Minibinder variants against a Parabacteroides HU domain-containing protein

The surface covered by the binder was a mostly helical face of an HU domain-containing protein from Parabacteroides, where hydrophobic side chains lay among charged ones. Every structure and binding outcome here came from prediction, and none was measured.

Target sequence: MIKYKKIQRQSQNTEVRSSRKKAVSTKEISLEIENEIGIPVIRCMSVLDAFVESLYKHLGNGEPVTLEGLGTFSTKLMIEEGKVVAKKVKLVSSKQMRERLKQFQLEEDTED

Starting binder, 63 residues: QPAWATDRIEERKLRLFRMLLGDEGGFDAERQRQVERAMRRAPSMLAFEDALYEIWQEWLRAQ

This is the structural model for those sequences.
Amino acid sequence: MIKYKKIQRQSQNTEVRSSRKKAVSTKEISLEIENEIGIPVIRCMSVLDAFVESLYKHLGNGEPVTLEGLGTFSTKLMIEEGKVVAKKVKLVSSKQMRERLKQFQLEEDTED
Amino acid sequence: QPAWATDRIEERKLRLFRMLLGDEGGFDAERQRQVERAMRRAPSMLAFEDALYEIWQEWLRAQ
Repeated sequence: MIKYKKIQRQSQNTEVRSSRKKAVSTKEISLEIENEIGIPVIRCMSVLDAFVESLYKHLGNGEPVTLEGLGTFSTKLMIEEGKVVAKKVKLVSSKQMRERLKQFQLEEDTED
Repeated sequence: QPAWATDRIEERKLRLFRMLLGDEGGFDAERQRQVERAMRRAPSMLAFEDALYEIWQEWLRAQ
């Protein structure tokens, strides 16, 4: 009797959960930046909007965008029968981001 | 400069204003007109940001 090759990735039953907390807005982030480094909130919002426009430009042109400490944004094409049926934006987190998240999850529970 | 570049700046001004107000109730009609005037008159994003800040600060004081 020929045994089939055992193809087993060590991935137990993985549960994936998404936070149900309300998202933090651009304005709220900008207020935090003003509090931390003193740049006025409206300036911060304007810079963040310009950043999004730059992302749109490069990702729309098929160019990945890397932010050190955060990760790489890229465009993924979904193709069926030789036609593009969808374009998606994907973020692949950097190693630094993943390591920092471990620290905050251990100390900053979201009970507020 | 192409008209496309000018229109993009106006779009940035509008988005900035909308982000400032968010989903909550916004400016009254007078403040709205002040912002619209600033959008037309400001020669740069920095000038618009200054004008918008002033209008927003006046609005906060009236709350």

The binder met this face with its first and third helices. Helix 1 reached target T26, K27, M45, D49 and E53, helix 3 reached target V41 and R43, and both touched target I42 and S46. All substitutions were in the binder, and each variant was made from the current lead, initially the starting design.

E49->I + L52->V changed two helix 3 residues that lay against target I42. E49 also formed a salt bridge with target R43 and a hydrogen bond to target S46. The prediction gave reason to expect much weaker binding, and the starting design was retained. The variant could not be placed reliably on the target. Isoleucine cannot make glutamate's polar bonds and valine has less reach than leucine, so either change may have contributed.

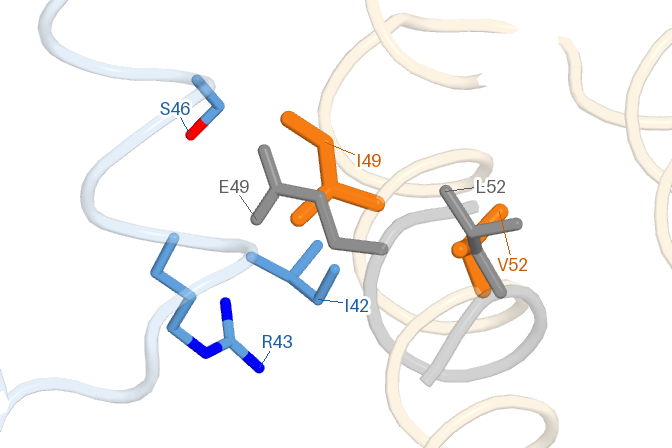
E49->I + L52->V beside target I42, R43 and S46, with old side chains gray, new ones orange and target residues blue. Throughout, dashed lines are the polar contacts of just the one model drawn; some don't hold up in repeat predictions, and the text doesn't count them.

L16->V + M19->I + E24->D + W56->Y spanned both helices and a loop. In helix 1, L16 touched target I42, M45 and S46, and M19 touched target T26, M45 and D49. Loop residue E24 had no steady partner, and W56 in helix 3 met target V41. The predicted effect was stronger binding, and this became the current lead. V16 kept target S46, I19 met target T26, K27 and M45, and Y56 stayed on target V41, which binder Y53 now also reached. Smaller side chains may have let the helices settle closer, though no substitution could be credited alone.

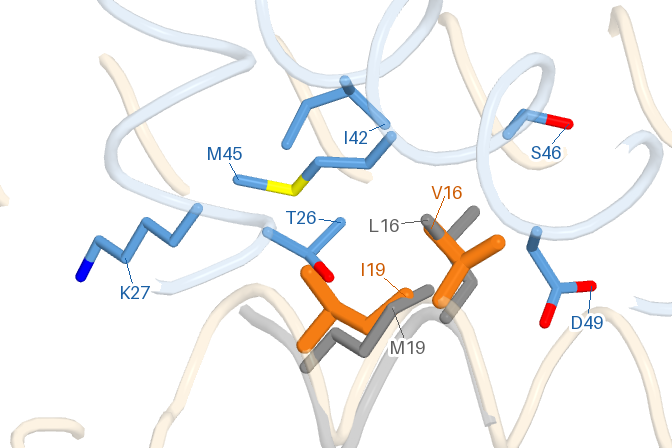
M19->I + L16->V with target T26, K27, I42, M45, S46 and D49.

V16->T + L46->D replaced the valine against target S46 and a helix 3 leucine against target R43. Relative to the current lead, predicted affinity was greatly lowered, and no dependable complex emerged. Both changes put polar groups where nonpolar ones had packed, probably at a cost that any attraction between aspartate and target R43 could not repay.

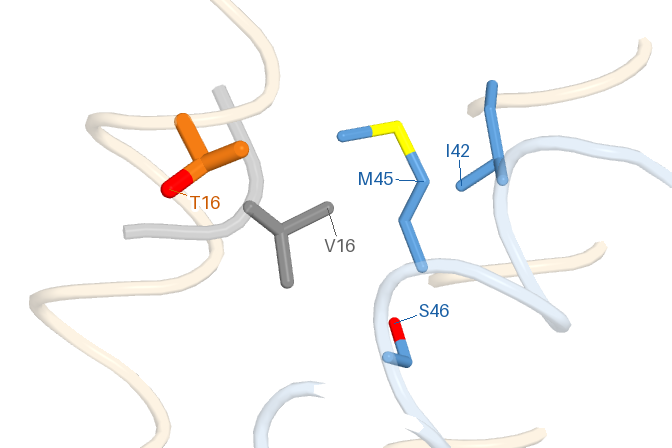
V16->T near target I42, M45 and S46.

R8->N + Y53->F altered a helix 1 arginine without a steady contact and a helix 3 tyrosine that, in the current lead, hydrogen-bonded to target E34 and covered target P40, V41 and I42. Modelled affinity came out far behind. N8 also lacked a partner, and F53 retained only target I42. The tyrosine hydroxyl may have held the ring in position, although an indirect role for R8 was not excluded.

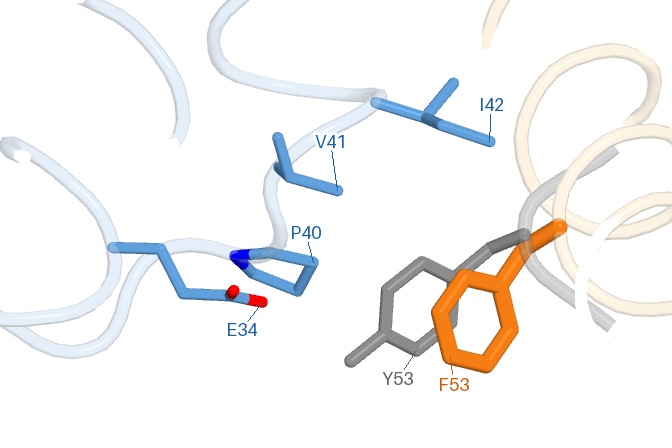
Y53->F with target E34, P40, V41 and I42.

E49->R + Y53->I exchanged the same tyrosine along with the glutamate bonded to target R43 and S46. The pair was predicted to compromise affinity severely, leaving the binding geometry uncertain. Arginine would plausibly repel target R43, while isoleucine offered neither a broad ring nor a hydroxyl for target E34.

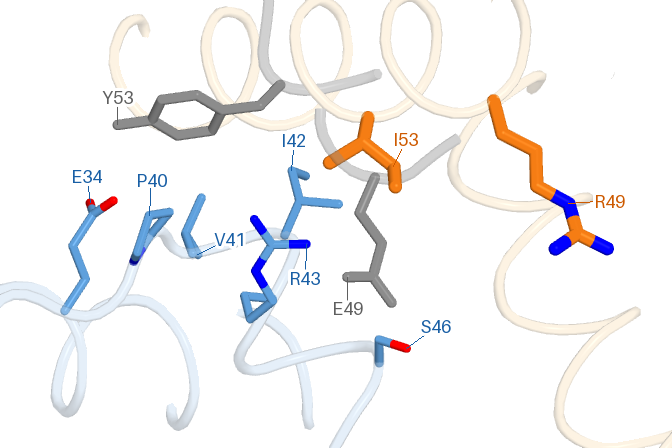
E49->R + Y53->I, overlaid on the earlier design's pose, with target E34, P40, V41, I42, R43 and S46.

I19->D + L20->N + D50->H + Y53->I involved both contact helices. I19 lay against target T26, K27 and M45, and L20 against target I42 and M45, with a backbone hydrogen bond to target K27. D50 paired with target R43, and Y53 with target E34. Computed affinity worsened greatly, and no clear placement was found. Polar groups at binder positions 19 and 20 probably suited the hydrophobic patch poorly, but the helix 3 losses could also have been responsible.

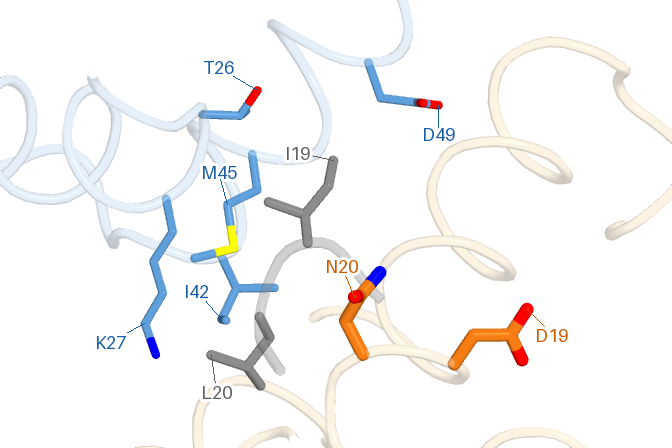
L20->N + I19->D, overlaid on the earlier design's pose, with target T26, K27, I42, M45 and D49.

L46->A + Y56->N shortened the helix 3 side chains resting on target R43 and V41, respectively. Binding was expected to be much weaker, and the binder's position was unresolved. Lost nonpolar surface at both ends of that helix's contact strip was a plausible cause.

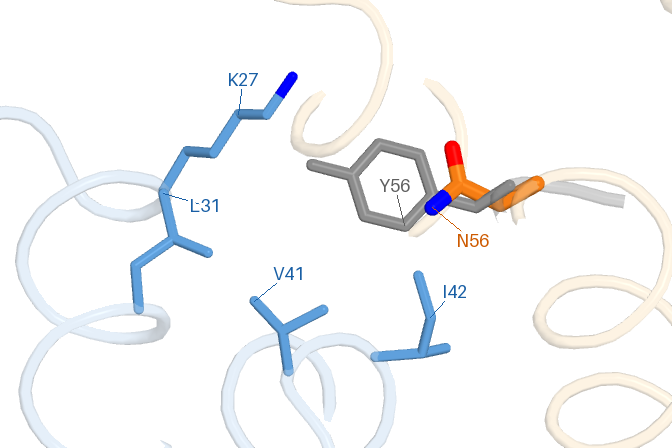
Y56->N near target K27, L31, V41 and I42.

E11->R + R31->T changed residues in helices 1 and 2, neither in steady contact with the target. The computed effect was stronger binding, and both substitutions entered the current lead. Neither new residue engaged the target, but binder D23 gained a salt bridge to target K22. Any benefit seemed indirect, and the contacts did not show how it arose.

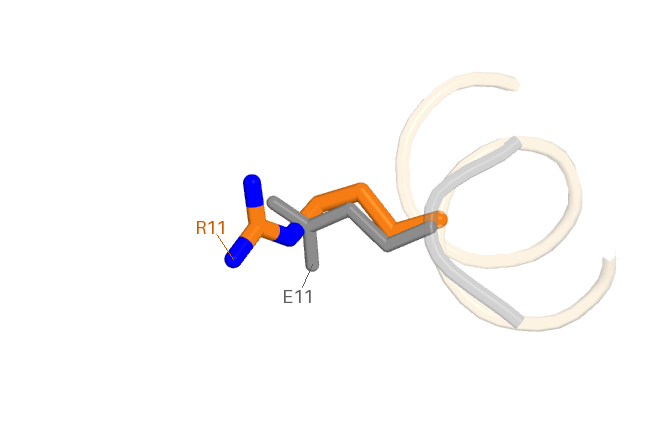
E11->R, with no target residue close enough to be drawn.

R15->A + D24->A + E49->M + L52->Q replaced the helix 1 arginine salt-bridged to target D49 and E53, a loop aspartate with no steady partner, the glutamate on target R43 and S46, and the leucine on target I42. Predicted affinity fell far below that of the current lead, with no trustworthy bound arrangement. Removing charge pairs from both helices may have compounded the cost of putting an amide beside target I42.

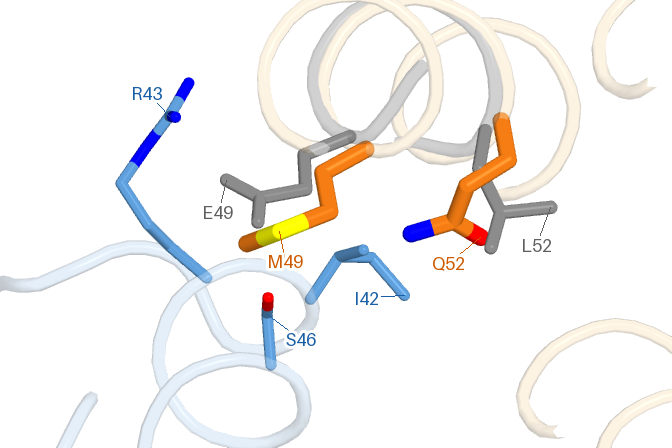
E49->M + L52->Q, overlaid on the earlier design's pose, with target I42, R43 and S46.

R12->K + L46->I exchanged a helix 1 arginine that by then touched target A50 and a leucine that only grazed target R43. The variant's computed affinity came out far behind. I46 rested against target R43, but K12 held no steady contact, and the bridge from binder D23 to target K22 disappeared. Arginine's reach and flat guanidinium group may have mattered beyond its charge, though the two substitutions were not separated.

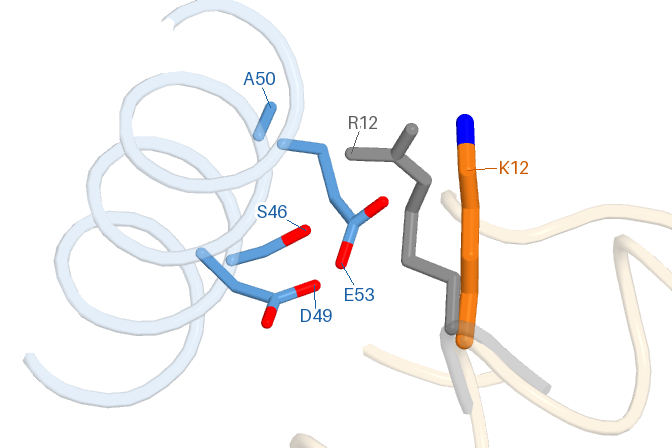
R12->K with target S46, D49, A50 and E53.

R12->M + R15->L + I19->Q + L20->T ran along helix 1, where the arginines met target D49, A50 and E53, and I19 and L20 covered target T26, K27, I42 and M45. The set sharply compromised predicted affinity, and the complex could not be modelled with confidence. It probably inverted the chemical match, presenting nonpolar groups to the acidic patch and polar groups to the hydrophobic one.

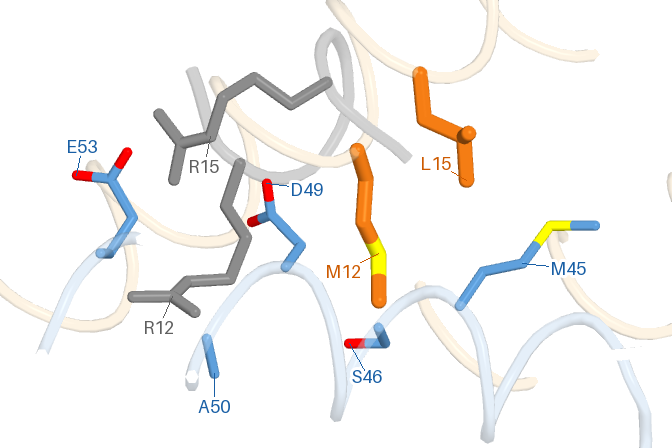
R12->M + R15->L, overlaid on the earlier design's pose, with target M45, S46, D49, A50 and E53.

L20->V + M45->Q changed the leucine on target I42 and M45 and the binder's own M45, a helix 3 residue that brushed target S46. Expected affinity worsened greatly, and no reliable contacts could be assigned. Valine may have been too short for the patch or less favorable in the helix, while the glutamine's share remained unknown.

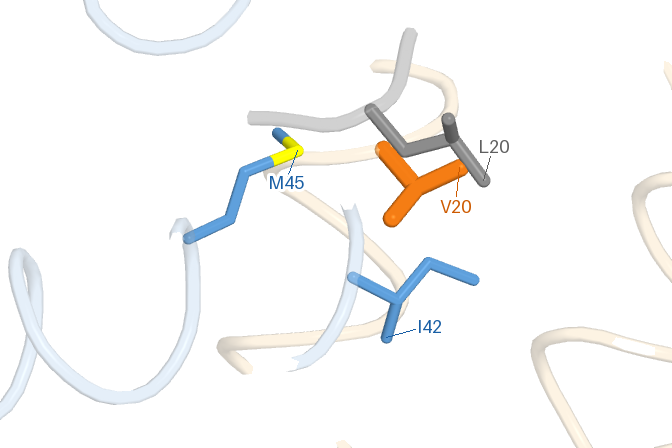
L20->V beside target I42 and M45.

R15->I + D24->Q replaced the arginine paired with target D49 and E53 and the loop aspartate that lacked a steady contact. Far weaker binding was predicted, with no settled orientation on the target. Loss of the salt bridges was the simplest inference, although the loop change could have contributed.

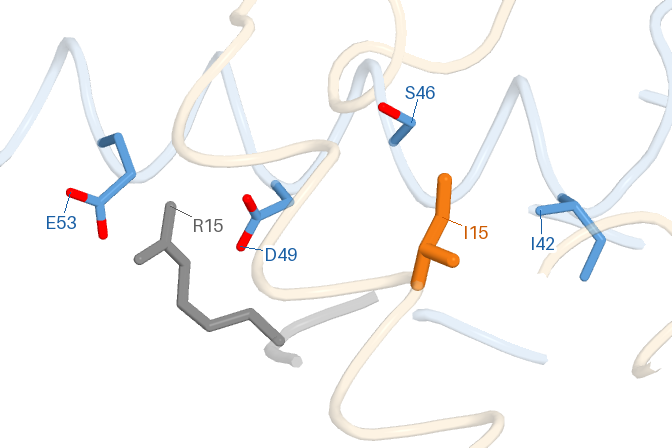
R15->I, overlaid on the earlier design's pose, with target I42, S46, D49 and E53.

V16->A + I19->V + L20->M + L21->M varied the nonpolar face of helix 1. V16 met target S46, I19 and L20 shared target M45, and L21 skimmed target K27. The expected effect was much weaker binding, and the docking was uncertain. All the replacements were nonpolar, which suggested that this face depended on side-chain size and shape as well as hydrophobicity.

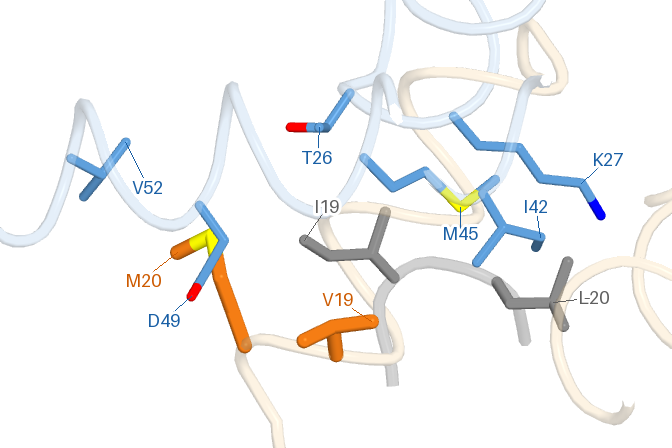
I19->V + L20->M, overlaid on the earlier design's pose, with target T26, K27, I42, M45, D49 and V52.

L21->K + Q57->L changed the leucine that skimmed target K27 and a helix 3 glutamine with no steady partner. Predicted affinity was raised, and the variant became the current lead. Neither K21 nor L57 made a lasting target contact, so their contacts did not explain the gain. Elsewhere in this model, binder R12 formed a salt bridge with target D49, and binder V16 also reached target M45.

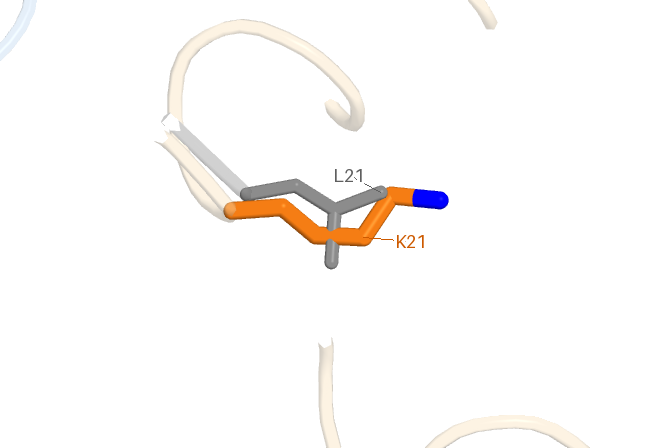
L21->K, with no target residue near enough to be shown.

R12->H + R15->F + L20->M + D50->N replaced both arginines paired with target D49, the leucine on target I42 and M45, and the aspartate paired with target R43. Modelled affinity came out far behind the current lead, without a credible binding mode. Lost charge pairing was a likely cause, and methionine at binder position 20 again could not be judged separately.

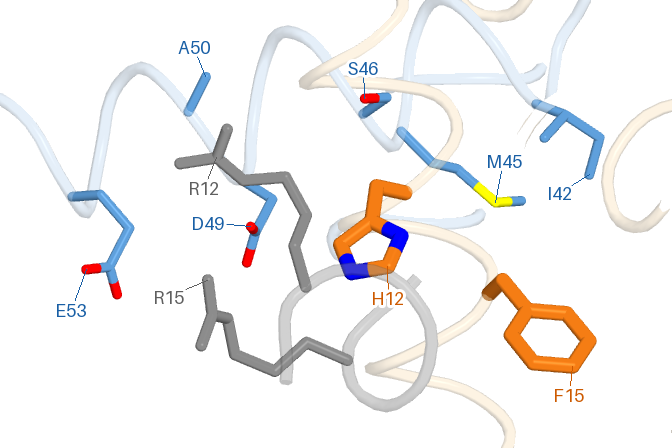
R12->H + R15->F, overlaid on the earlier design's pose, with target I42, M45, S46, D49, A50 and E53.

L20->F + E49->L altered the leucine contacting target K27, I42 and M45 and the glutamate contacting target I42, R43 and S46. The pair was computed to compromise affinity heavily. F20 preserved the leucine's contacts, including the backbone hydrogen bond. L49 still touched target I42 and S46 but lacked the salt bridge and hydrogen bond, and binder Y53 lost target V41. This pointed toward the missing carboxylate, though the bulkier phenylalanine might also have shifted the fit.

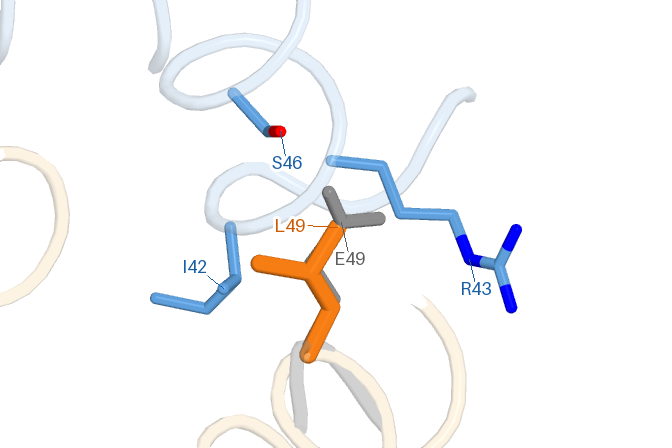
E49->L with target I42, R43 and S46.

R12->A + V16->I + M45->A + E49->W changed the arginine on target D49 and A50, the valine on target M45 and S46, the methionine lightly touching target S46, and the glutamate bonded to target R43 and S46. Predicted affinity worsened greatly, and the interface was left undefined. Lost salt bridges and crowding by tryptophan were both plausible reasons.

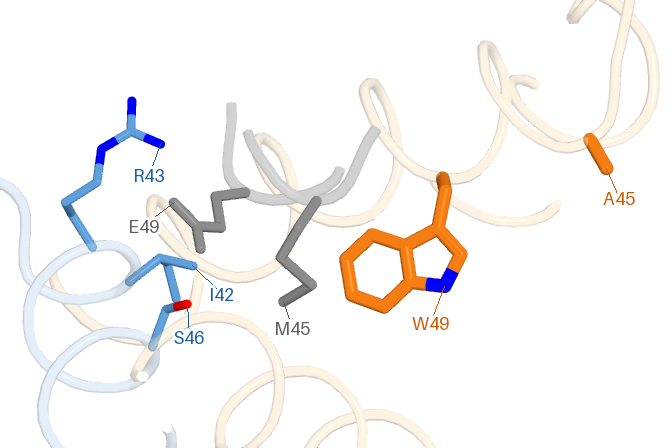
E49->W + M45->A, overlaid on the earlier design's pose, with target I42, R43 and S46.

The best design overall carried E11->R + L16->V + M19->I + L21->K + E24->D + R31->T + W56->Y + Q57->L. It was predicted to bind far better than the starting design, and its interface was modelled with confidence.

Final binder: QPAWATDRIERRKLRVFRILKGDDGGFDAETQRQVERAMRRAPSMLAFEDALYEIYLEWLRAQ

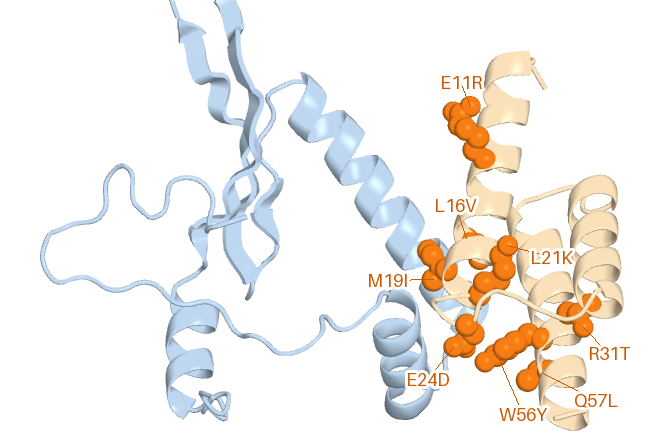
The whole final complex, with the target pale blue, the binder pale orange and side chains that differ from the start as orange spheres.

The predictions favored a closely fitted hydrophobic center flanked by complementary charges. Binder V16, I19 and L20 supplied aliphatic side chains around target M45, with L20 and L52 covering target I42. On one flank, arginines at binder positions 12 and 15 faced the acidic patch of target D49 and E53. On the other, binder E49 and D50 offered carboxylates to target R43, with binder L46 alongside and E49 also bonding to target S46. Aromatic rings at binder positions 53 and 56 covered target V41, and the Y53 hydroxyl reached target E34.

The predictions disfavored variants that removed or reversed those charges, put polar groups in the hydrophobic center or dropped that hydroxyl. Even conservative exchanges at binder positions 12 and 20 accompanied large predicted losses. Predicted gains came with modestly smaller side chains at positions 16, 19 and 56 and with changes outside the main contacts. Because substitutions always came in groups, each positional preference remained an inference.